# Side-chain swaps in a minibinder against a bacterial HEPN domain protein

The target is a HEPN domain protein from bacteria.

Target sequence: MQMHDAWLKKAHSDLLIAKKLFDLNELDLFDGAAYHTQQCAEKAFKSYLAYKKQNIEKTHNLVLLVKLCSQYDAEFESLLNISAILNPYSIKFRYPDDVMVPEKSDLKEAIDSAEVIFKFIKKKISEFNTGQGSIFRKL

Starting minibinder: MEKKILKAMIELVEAMLKTDDEEKLWNYMFDLIELADRLKRYYAKKGKNQDVFENTMYIFRKMYAGAPNGKIKSLLKDHKKLLEEELKKA

Structure prediction before any mutation:
Amino acid sequence: MQMHDAWLKKAHSDLLIAKKLFDLNELDLFDGAAYHTQQCAEKAFKSYLAYKKQNIEKTHNLVLLVKLCSQYDAEFESLLNISAILNPYSIKFRYPDDVMVPEKSDLKEAIDSAEVIFKFIKKKISEFNTGQGSIFRKL
Amino acid sequence: MEKKILKAMIELVEAMLKTDDEEKLWNYMFDLIELADRLKRYYAKKGKNQDVFENTMYIFRKMYAGAPNGKIKSLLKDHKKLLEEELKKA
């Protein structure tokens, strides 16, 4: 399994975990679910950078990852706003103040945003692999 | 809940106006975005305009594009006025 496939597989696992935690509808789990939405996006961006054979920065900064990916494909700029919104969720433990705890609608938006990022990147990697796959068909 | 969020956002903007540390400025910006995003959903439920969220994201995009610090500080001063007006209404 190539490195980018490993990253993408882990990203998908984070998305599934976030969705499962959301379905449980337990307020105490919402911070954890939100964390996994950011982790999904982070690992998806890292999958793309691995696909481009770049060194993977040890960072949780989704805006930096968007900037790095956009050097190869300007369409990544379309993910900037949702990435900025997801970025604060990289901190697993947050203030106990009610204002900082995500509500159910916040979590739903975060899951949808993470899924957008995941599917965008999966498509970008799959489109290249489909092109390369035609070479092997002659064998 | 609205008042607490608006007060926290004003404190963040004040901290952003005082710092010359780019890393601190970005950390404050991300906290500001988080609070603005929560306010967006609260305002949608109440039928209020989205000027706070939209202006927060506008400033973020200017920072991302590398706008000069003087421009960013000017936008933050205007944003503080917007937040203070919303706090009076809350």

Nothing here has been measured; every structure and every effect on binding is a computed prediction.

## Phenylalanine 30 to threonine

Changing phenylalanine 30 to threonine, in the binder's second helix, gives a mutant that scores far below the starting design. Phe30 rests against target Val63, Asn87 and Pro88, whereas with threonine the binder cannot be placed reliably. A small polar side chain probably cannot cover this largely nonpolar patch. The starting design remains the incumbent, the best so far and the parent of the next mutant.

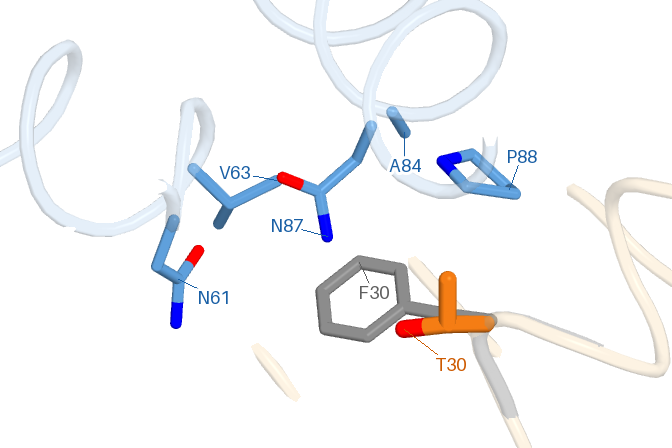
Phenylalanine 30 (gray) to threonine (orange), overlaid on the earlier pose, with target Val63, Ala84, Asn87 and Pro88 in blue. The close-ups each come from a single predicted structure, whose polar contacts are dashed; the description keeps to bonds found in a majority of the models.

## Glutamate 34 to phenylalanine

One helical turn along, glutamate 34 to phenylalanine is predicted to stabilize the complex. Glu34 touches target Pro88 and forms a salt bridge with target Arg94. The ring instead lies against target Tyr89, Met100 and Asp106, while binder Arg38 gains a salt bridge to target Glu103. Burying a ring beside tyrosine and methionine plausibly repays the lost ion pair. This mutant becomes the incumbent.

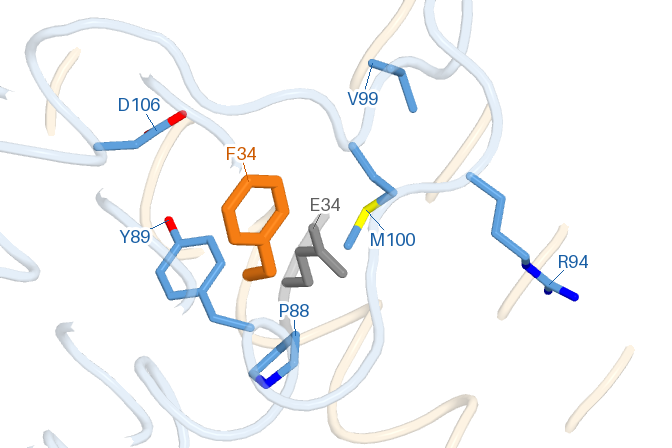
Glutamate 34 to phenylalanine, among target Pro88, Tyr89, Arg94, Met100 and Asp106.

## Arginine 38 to valine

Arginine 38 to valine, also in helix 2, is predicted to be very harmful. Arginine donates hydrogen bonds to the target backbone at Val99 and Val101 and pairs with target Glu103 and Asp106. Valine only grazes Val99 and Asp106. A new salt bridge from binder Lys45 to target Glu103 does not compensate, suggesting that this acidic site needs reach and positive charge at position 38 itself.

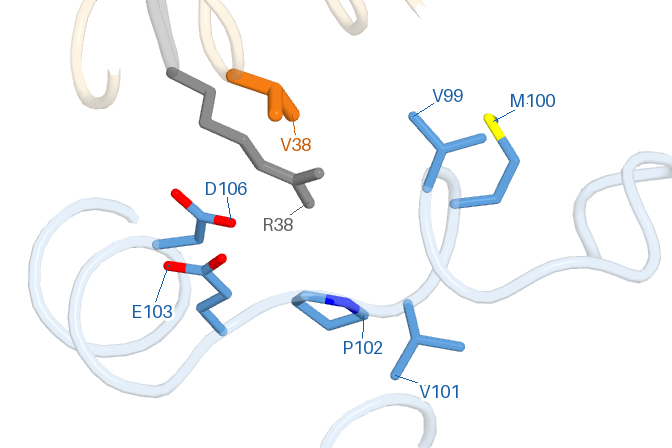
Arginine 38 to valine, beside target Val99, Val101, Glu103 and Asp106.

## Glutamate 2 to aspartate

The mutant with glutamate 2 to aspartate, in helix 1, scores above the incumbent. Neither residue keeps any lasting contact with the target. Elsewhere, binder Tyr42 gains a hydrogen bond to target Glu103, but the contacts do not explain how the swap would cause this. Asp2 is carried forward with Phe34.

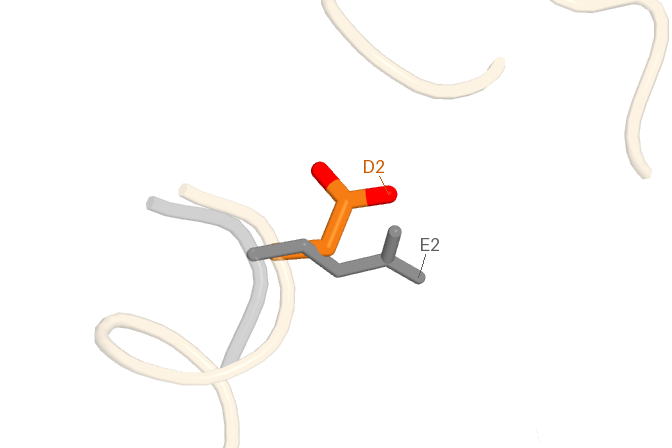
Glutamate 2 to aspartate, with no target residue near enough to draw.

## Phenylalanine 30 to leucine, phenylalanine 34 to methionine, phenylalanine 60 to glutamine

Together, phenylalanine 30 to leucine, phenylalanine 34 to methionine and phenylalanine 60 to glutamine are predicted to destabilize the complex greatly. The binder adopts a different pose. Leu30 meets target His60, Asn61 and Asn87, and Met34 moves to target Pro88 and Ile91. In helix 3, Phe60 covers target Val63, Leu80 and Ala84, while Gln60 keeps only Val63 and hydrogen-bonds to target Asn61 and Asn87. The rings may jointly hold the binder in register, and all three are retained.

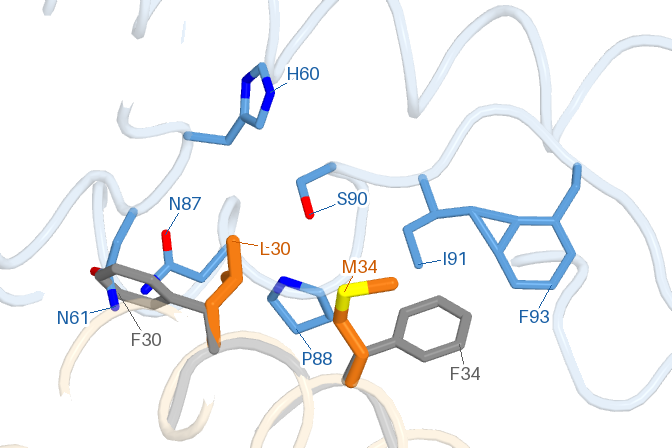
Phenylalanine 30 to leucine and phenylalanine 34 to methionine, with the old binder overlaid on the new pose, near target His60, Asn61, Asn87, Pro88 and Ile91.

## Aspartate 37 to tyrosine, arginine 38 to tyrosine, lysine 40 to arginine

A helix 2 mutant combining aspartate 37 to tyrosine, arginine 38 to tyrosine and lysine 40 to arginine scores far below the incumbent. Tyr37 replaces a like-charge approach to target Glu109 with a hydrogen bond, and Arg40 forms a salt bridge to that glutamate, which Lys40 hardly reaches. Tyr38, however, merely leans on target Met100, without arginine's backbone bonds and salt bridges. Given the valine result, that loss is the likeliest cause.

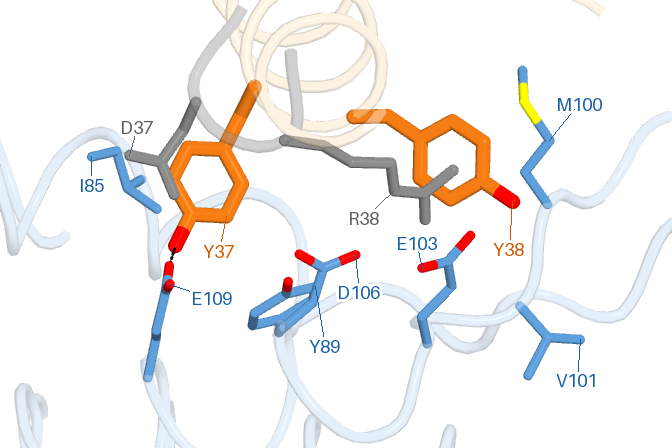
Arginine 38 to tyrosine and aspartate 37 to tyrosine, with target Ile85, Met100, Glu103, Asp106 and Glu109.

## Methionine 57 to lysine

In helix 3, methionine 57 to lysine is predicted to be harmful. Both side chains lie against target Asn81, but binder Ile33 loses its contact with target Ile85. A charge may be unwelcome at the edge of this nonpolar packing, and the swap is dropped.

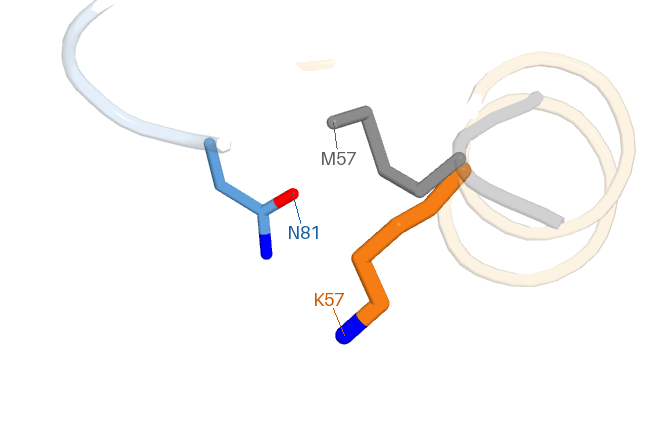
Methionine 57 to lysine, next to target Asn81.

## Alanine 8 to serine, lysine 48 to leucine, methionine 57 to phenylalanine

Alanine 8 to serine, lysine 48 to leucine and methionine 57 to phenylalanine are predicted to be harmless as a set, scoring about level with the incumbent. Phe57 keeps target Asn81 and adds target Ile85. Against that, Ser8 in helix 1 loses alanine's contact with target Val99, and binder Phe30 slips off target Pro88. Loop position 48 has no persistent target contact either way. Gains and losses may cancel, and the incumbent stays.

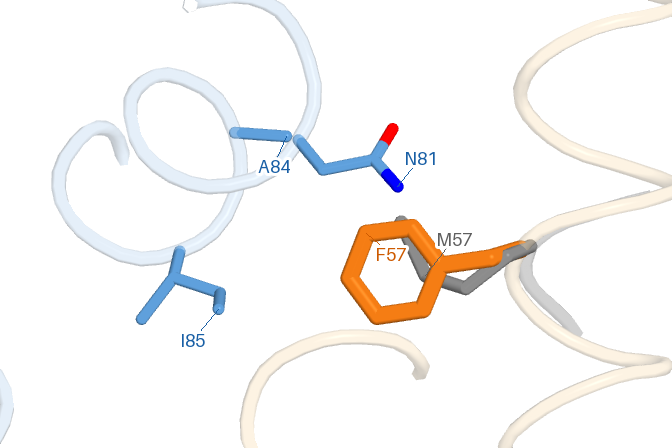
Methionine 57 to phenylalanine, with target Asn81, Ala84 and Ile85.

## Aspartate 37 to valine

With aspartate 37 to valine, the binder scores about the same as the incumbent. Both residues touch target Ile85, and valine removes a negative charge close to target Glu109. That apparent repulsion seems to cost little, perhaps because binder Arg41 offers a countercharge nearby. Asp37 is kept.

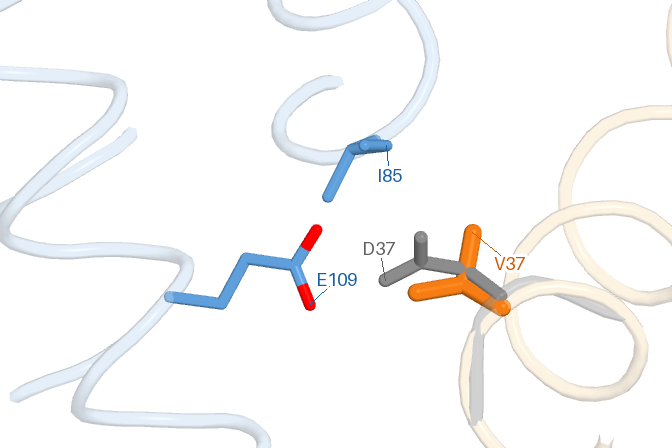
Aspartate 37 to valine, near target Ile85 and Glu109.

## Phenylalanine 34 to isoleucine, aspartate 37 to arginine, methionine 57 to glutamine

Combining phenylalanine 34 to isoleucine, aspartate 37 to arginine and methionine 57 to glutamine is predicted to be strongly harmful. Arg37 gains a salt bridge to target Glu109, and Gln57 a hydrogen bond to target Asn81. Meanwhile Ile34 trades target Asp106 for Pro88, binder Ile33 leaves target Ala84 and Ile85, and binder Lys4 loses its pairing with target Asp98. The new polar bonds apparently cannot replace the lost contacts, although no single swap can be blamed.

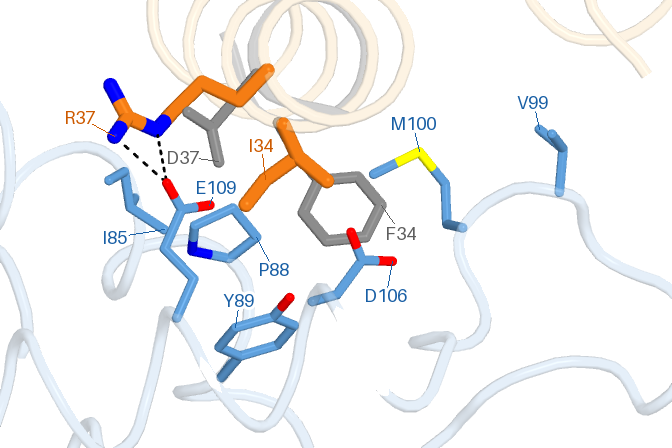
Phenylalanine 34 to isoleucine and aspartate 37 to arginine, with target Ile85, Pro88, Tyr89, Met100 and Glu109.

## Phenylalanine 30 to asparagine

Phenylalanine 30 to asparagine scores far below the incumbent. The ring spans target Val63, Ala84, Asn87 and Pro88, but the amide only brushes the last two. The losses extend along helix 2, where Asp31, Phe34 and Arg38 give up interactions with target Met100, Asp106 and Glu103, respectively. As with threonine, a small polar group seems unable to seat the helix.

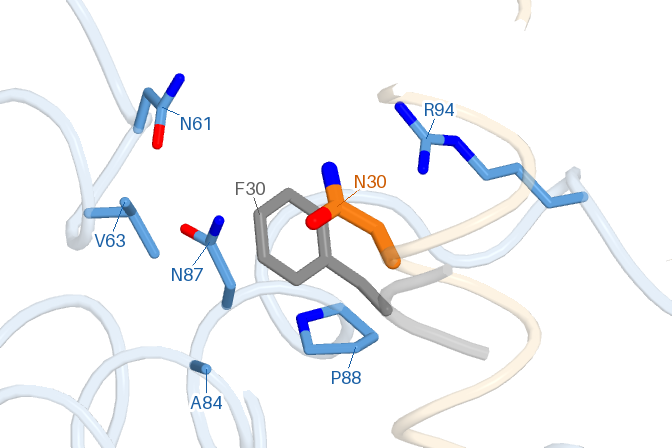
Phenylalanine 30 to asparagine, facing target Val63, Ala84, Asn87 and Pro88.

## Phenylalanine 34 to lysine, arginine 38 to leucine, tyrosine 64 to tryptophan

Phenylalanine 34 to lysine, arginine 38 to leucine and tyrosine 64 to tryptophan are together predicted to destabilize the complex severely. In the incumbent, Tyr64 of helix 3 lies among target Val63, Lys67, Glu77 and Leu80 and hydrogen-bonds to Glu77. The mutant has no trustworthy placement. Putting charge in the Phe34 site while removing it from the Arg38 site could account for this, so tryptophan cannot be judged separately.

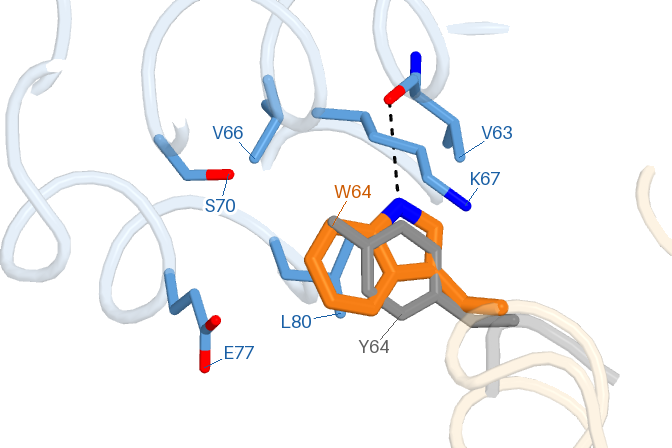
Tyrosine 64 to tryptophan, with target Val63, Lys67, Glu77 and Leu80.

## Phenylalanine 30 to leucine

On its own, phenylalanine 30 to leucine is predicted to be very harmful. Leucine faces the same target residues as the ring, Val63, Ala84, Asn87 and Pro88, but scarcely reaches them, and binder Asp31 and Leu35 both lose target Met100. Since leucine is nonpolar, hydrophobicity alone seems insufficient. All three replacements at this position point to a need for the ring's size and flat shape.

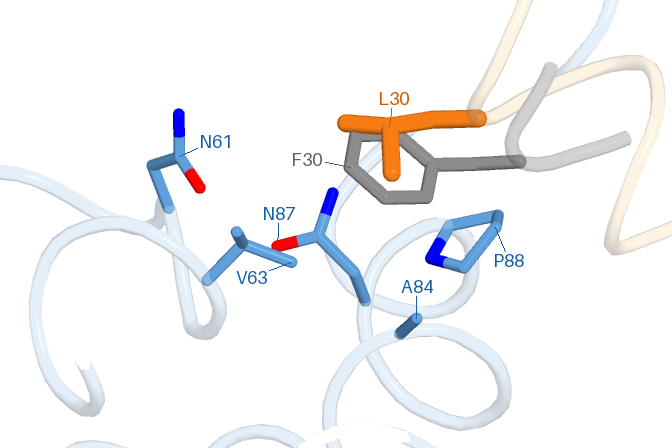
Phenylalanine 30 to leucine, opposite target Val63, Ala84, Asn87 and Pro88.

## Tyrosine 64 to arginine

The single swap of tyrosine 64 to arginine scores far below the incumbent. Arginine could in principle pair with target Glu77, yet no dependable pose emerges. It probably replaces the ring poorly against target Val63 and Leu80, and it would bring a positive charge close to target Lys67.

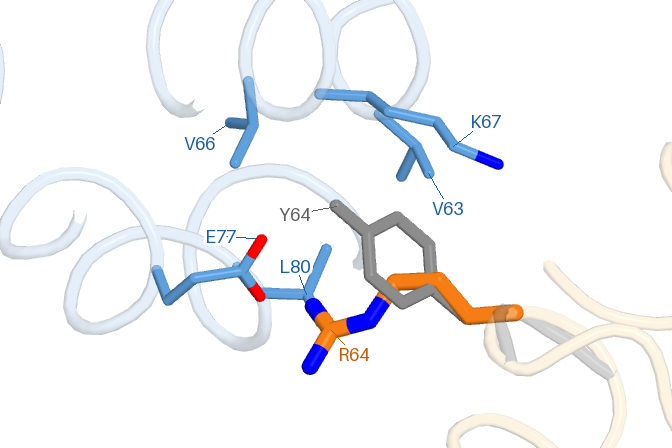
Tyrosine 64 to arginine, overlaid on the earlier pose, with target Val63, Lys67, Glu77 and Leu80.

## Isoleucine 33 to histidine, arginine 61 to alanine, tyrosine 64 to lysine

Isoleucine 33 to histidine, arginine 61 to alanine and tyrosine 64 to lysine are jointly predicted to be highly destabilizing. In the incumbent, Ile33 in helix 2 covers target Ala84 and Ile85, while Arg61 in helix 3 touches target Leu80 and hydrogen-bonds to target Asn81. The mutant's position is too uncertain to assign new contacts. Losing Tyr64 might suffice, as the arginine swap suggests, so the cost of the other two is unknown.

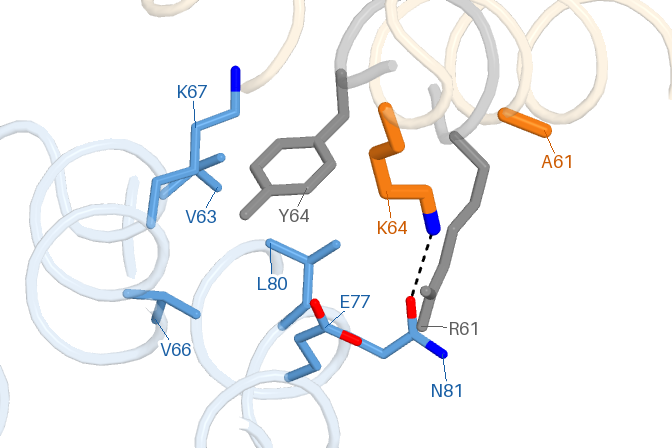
Tyrosine 64 to lysine and arginine 61 to alanine, near target Val63, Lys67, Glu77, Leu80 and Asn81.

## Arginine 38 to lysine, methionine 57 to phenylalanine, lysine 77 to arginine

The combination of arginine 38 to lysine, methionine 57 to phenylalanine and lysine 77 to arginine is predicted to be helpful. Lys38 loses the backbone bond to target Val99 but keeps the one to Val101, along with salt bridges to target Glu103 and Asp106. Phe57 extends methionine's packing from target Asn81 to Ile85. Binder position 77, in helix 4, makes no stable target contact before or after. Preserved charge and broader packing may explain the gain, but no swap is isolated, and Phe57 also appears in an earlier neutral mutant. All three enter the new incumbent.

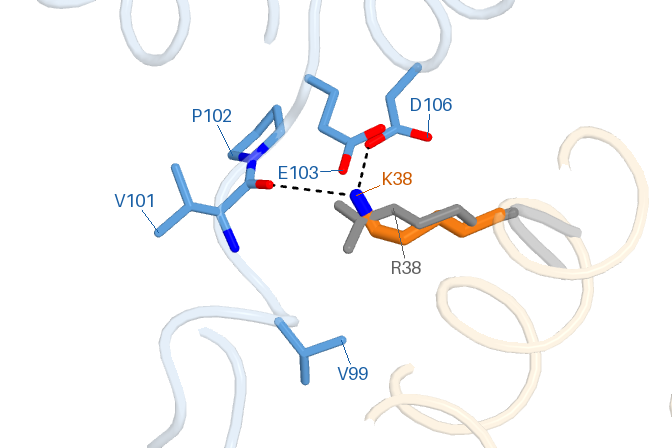
Arginine 38 to lysine, with target Val99, Val101, Glu103 and Asp106.

## Aspartate 31 to phenylalanine, lysine 38 to arginine, lysine 88 to arginine

A mutant carrying aspartate 31 to phenylalanine, lysine 38 to arginine and lysine 88 to arginine scores below the incumbent. Phe31 adds packing against target Pro88 and Tyr95 but forfeits aspartate's hydrogen bonds to the target backbone at Arg94 and Tyr95. Binder Glu11, Asn27 and Phe34 also lose packing on that loop. Arg38 regains its earlier contacts, and binder position 88, in helix 4, has no steady partner on the target. The lost backbone bonds are a plausible cause, though the other swaps may contribute. The incumbent stands.

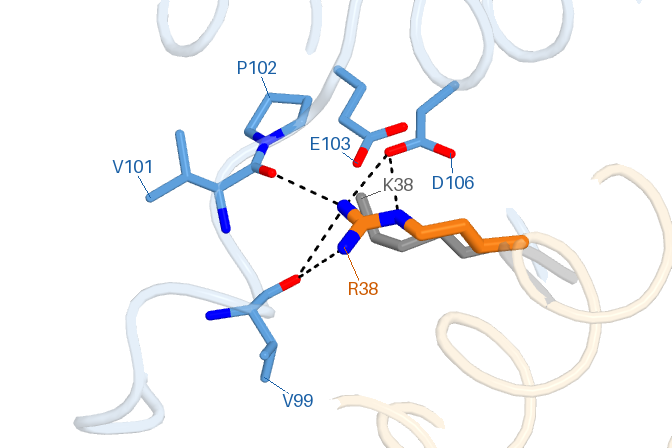
Lysine 38 to arginine, beside target Val99, Val101, Glu103 and Asp106.

## The resulting design and what the target favors

The best design carries glutamate 2 to aspartate, glutamate 34 to phenylalanine, arginine 38 to lysine, methionine 57 to phenylalanine and lysine 77 to arginine. It scores far above the start, and its interface is predicted with confidence.

Final minibinder: MDKKILKAMIELVEAMLKTDDEEKLWNYMFDLIFLADKLKRYYAKKGKNQDVFENTFYIFRKMYAGAPNGKIKSLLRDHKKLLEEELKKA

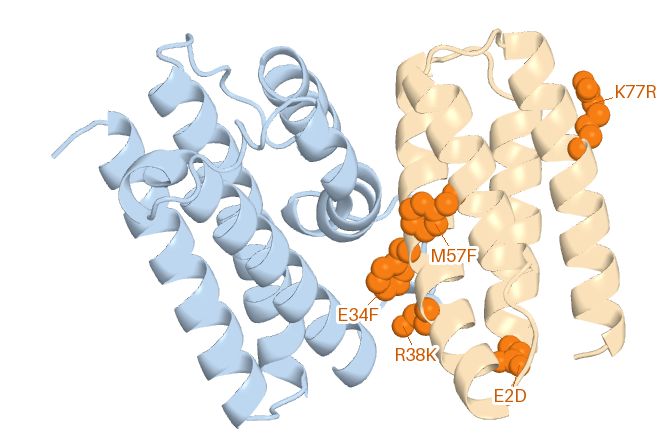
The whole final complex, with the target pale blue, the binder pale orange and side chains that differ from the start as orange spheres.

The predictions favor an aromatic face on binder helices 2 and 3. Phe30 covers the target patch around Val63 and Pro88, Phe34 meets target Tyr89 and Met100, and Tyr64 combines packing with a hydrogen bond to target Glu77. Single swaps support each of these. Binder Ile33, Phe57 and Phe60 extend the nonpolar surface over target Leu80, Ala84 and Ile85, although their individual worth is less certain.

Beside this face, the predictions favor a long, positive side chain, lysine or arginine, at binder position 38, reaching target Glu103, Asp106 and the nearby backbone. Binder Lys40 and Arg41 add salt bridges to the same acidic region, and binder Asp31 appears worth keeping for its bonds to the target's loop backbone. Binder position 37 accepts either aspartate or valine.

In the binder, they disfavor smaller side chains at 30, uncharged ones at 38, and positive ones at 57 or 64. A new salt bridge or hydrogen bond does not rescue the mutants here that give up a central ring or the charge at 38.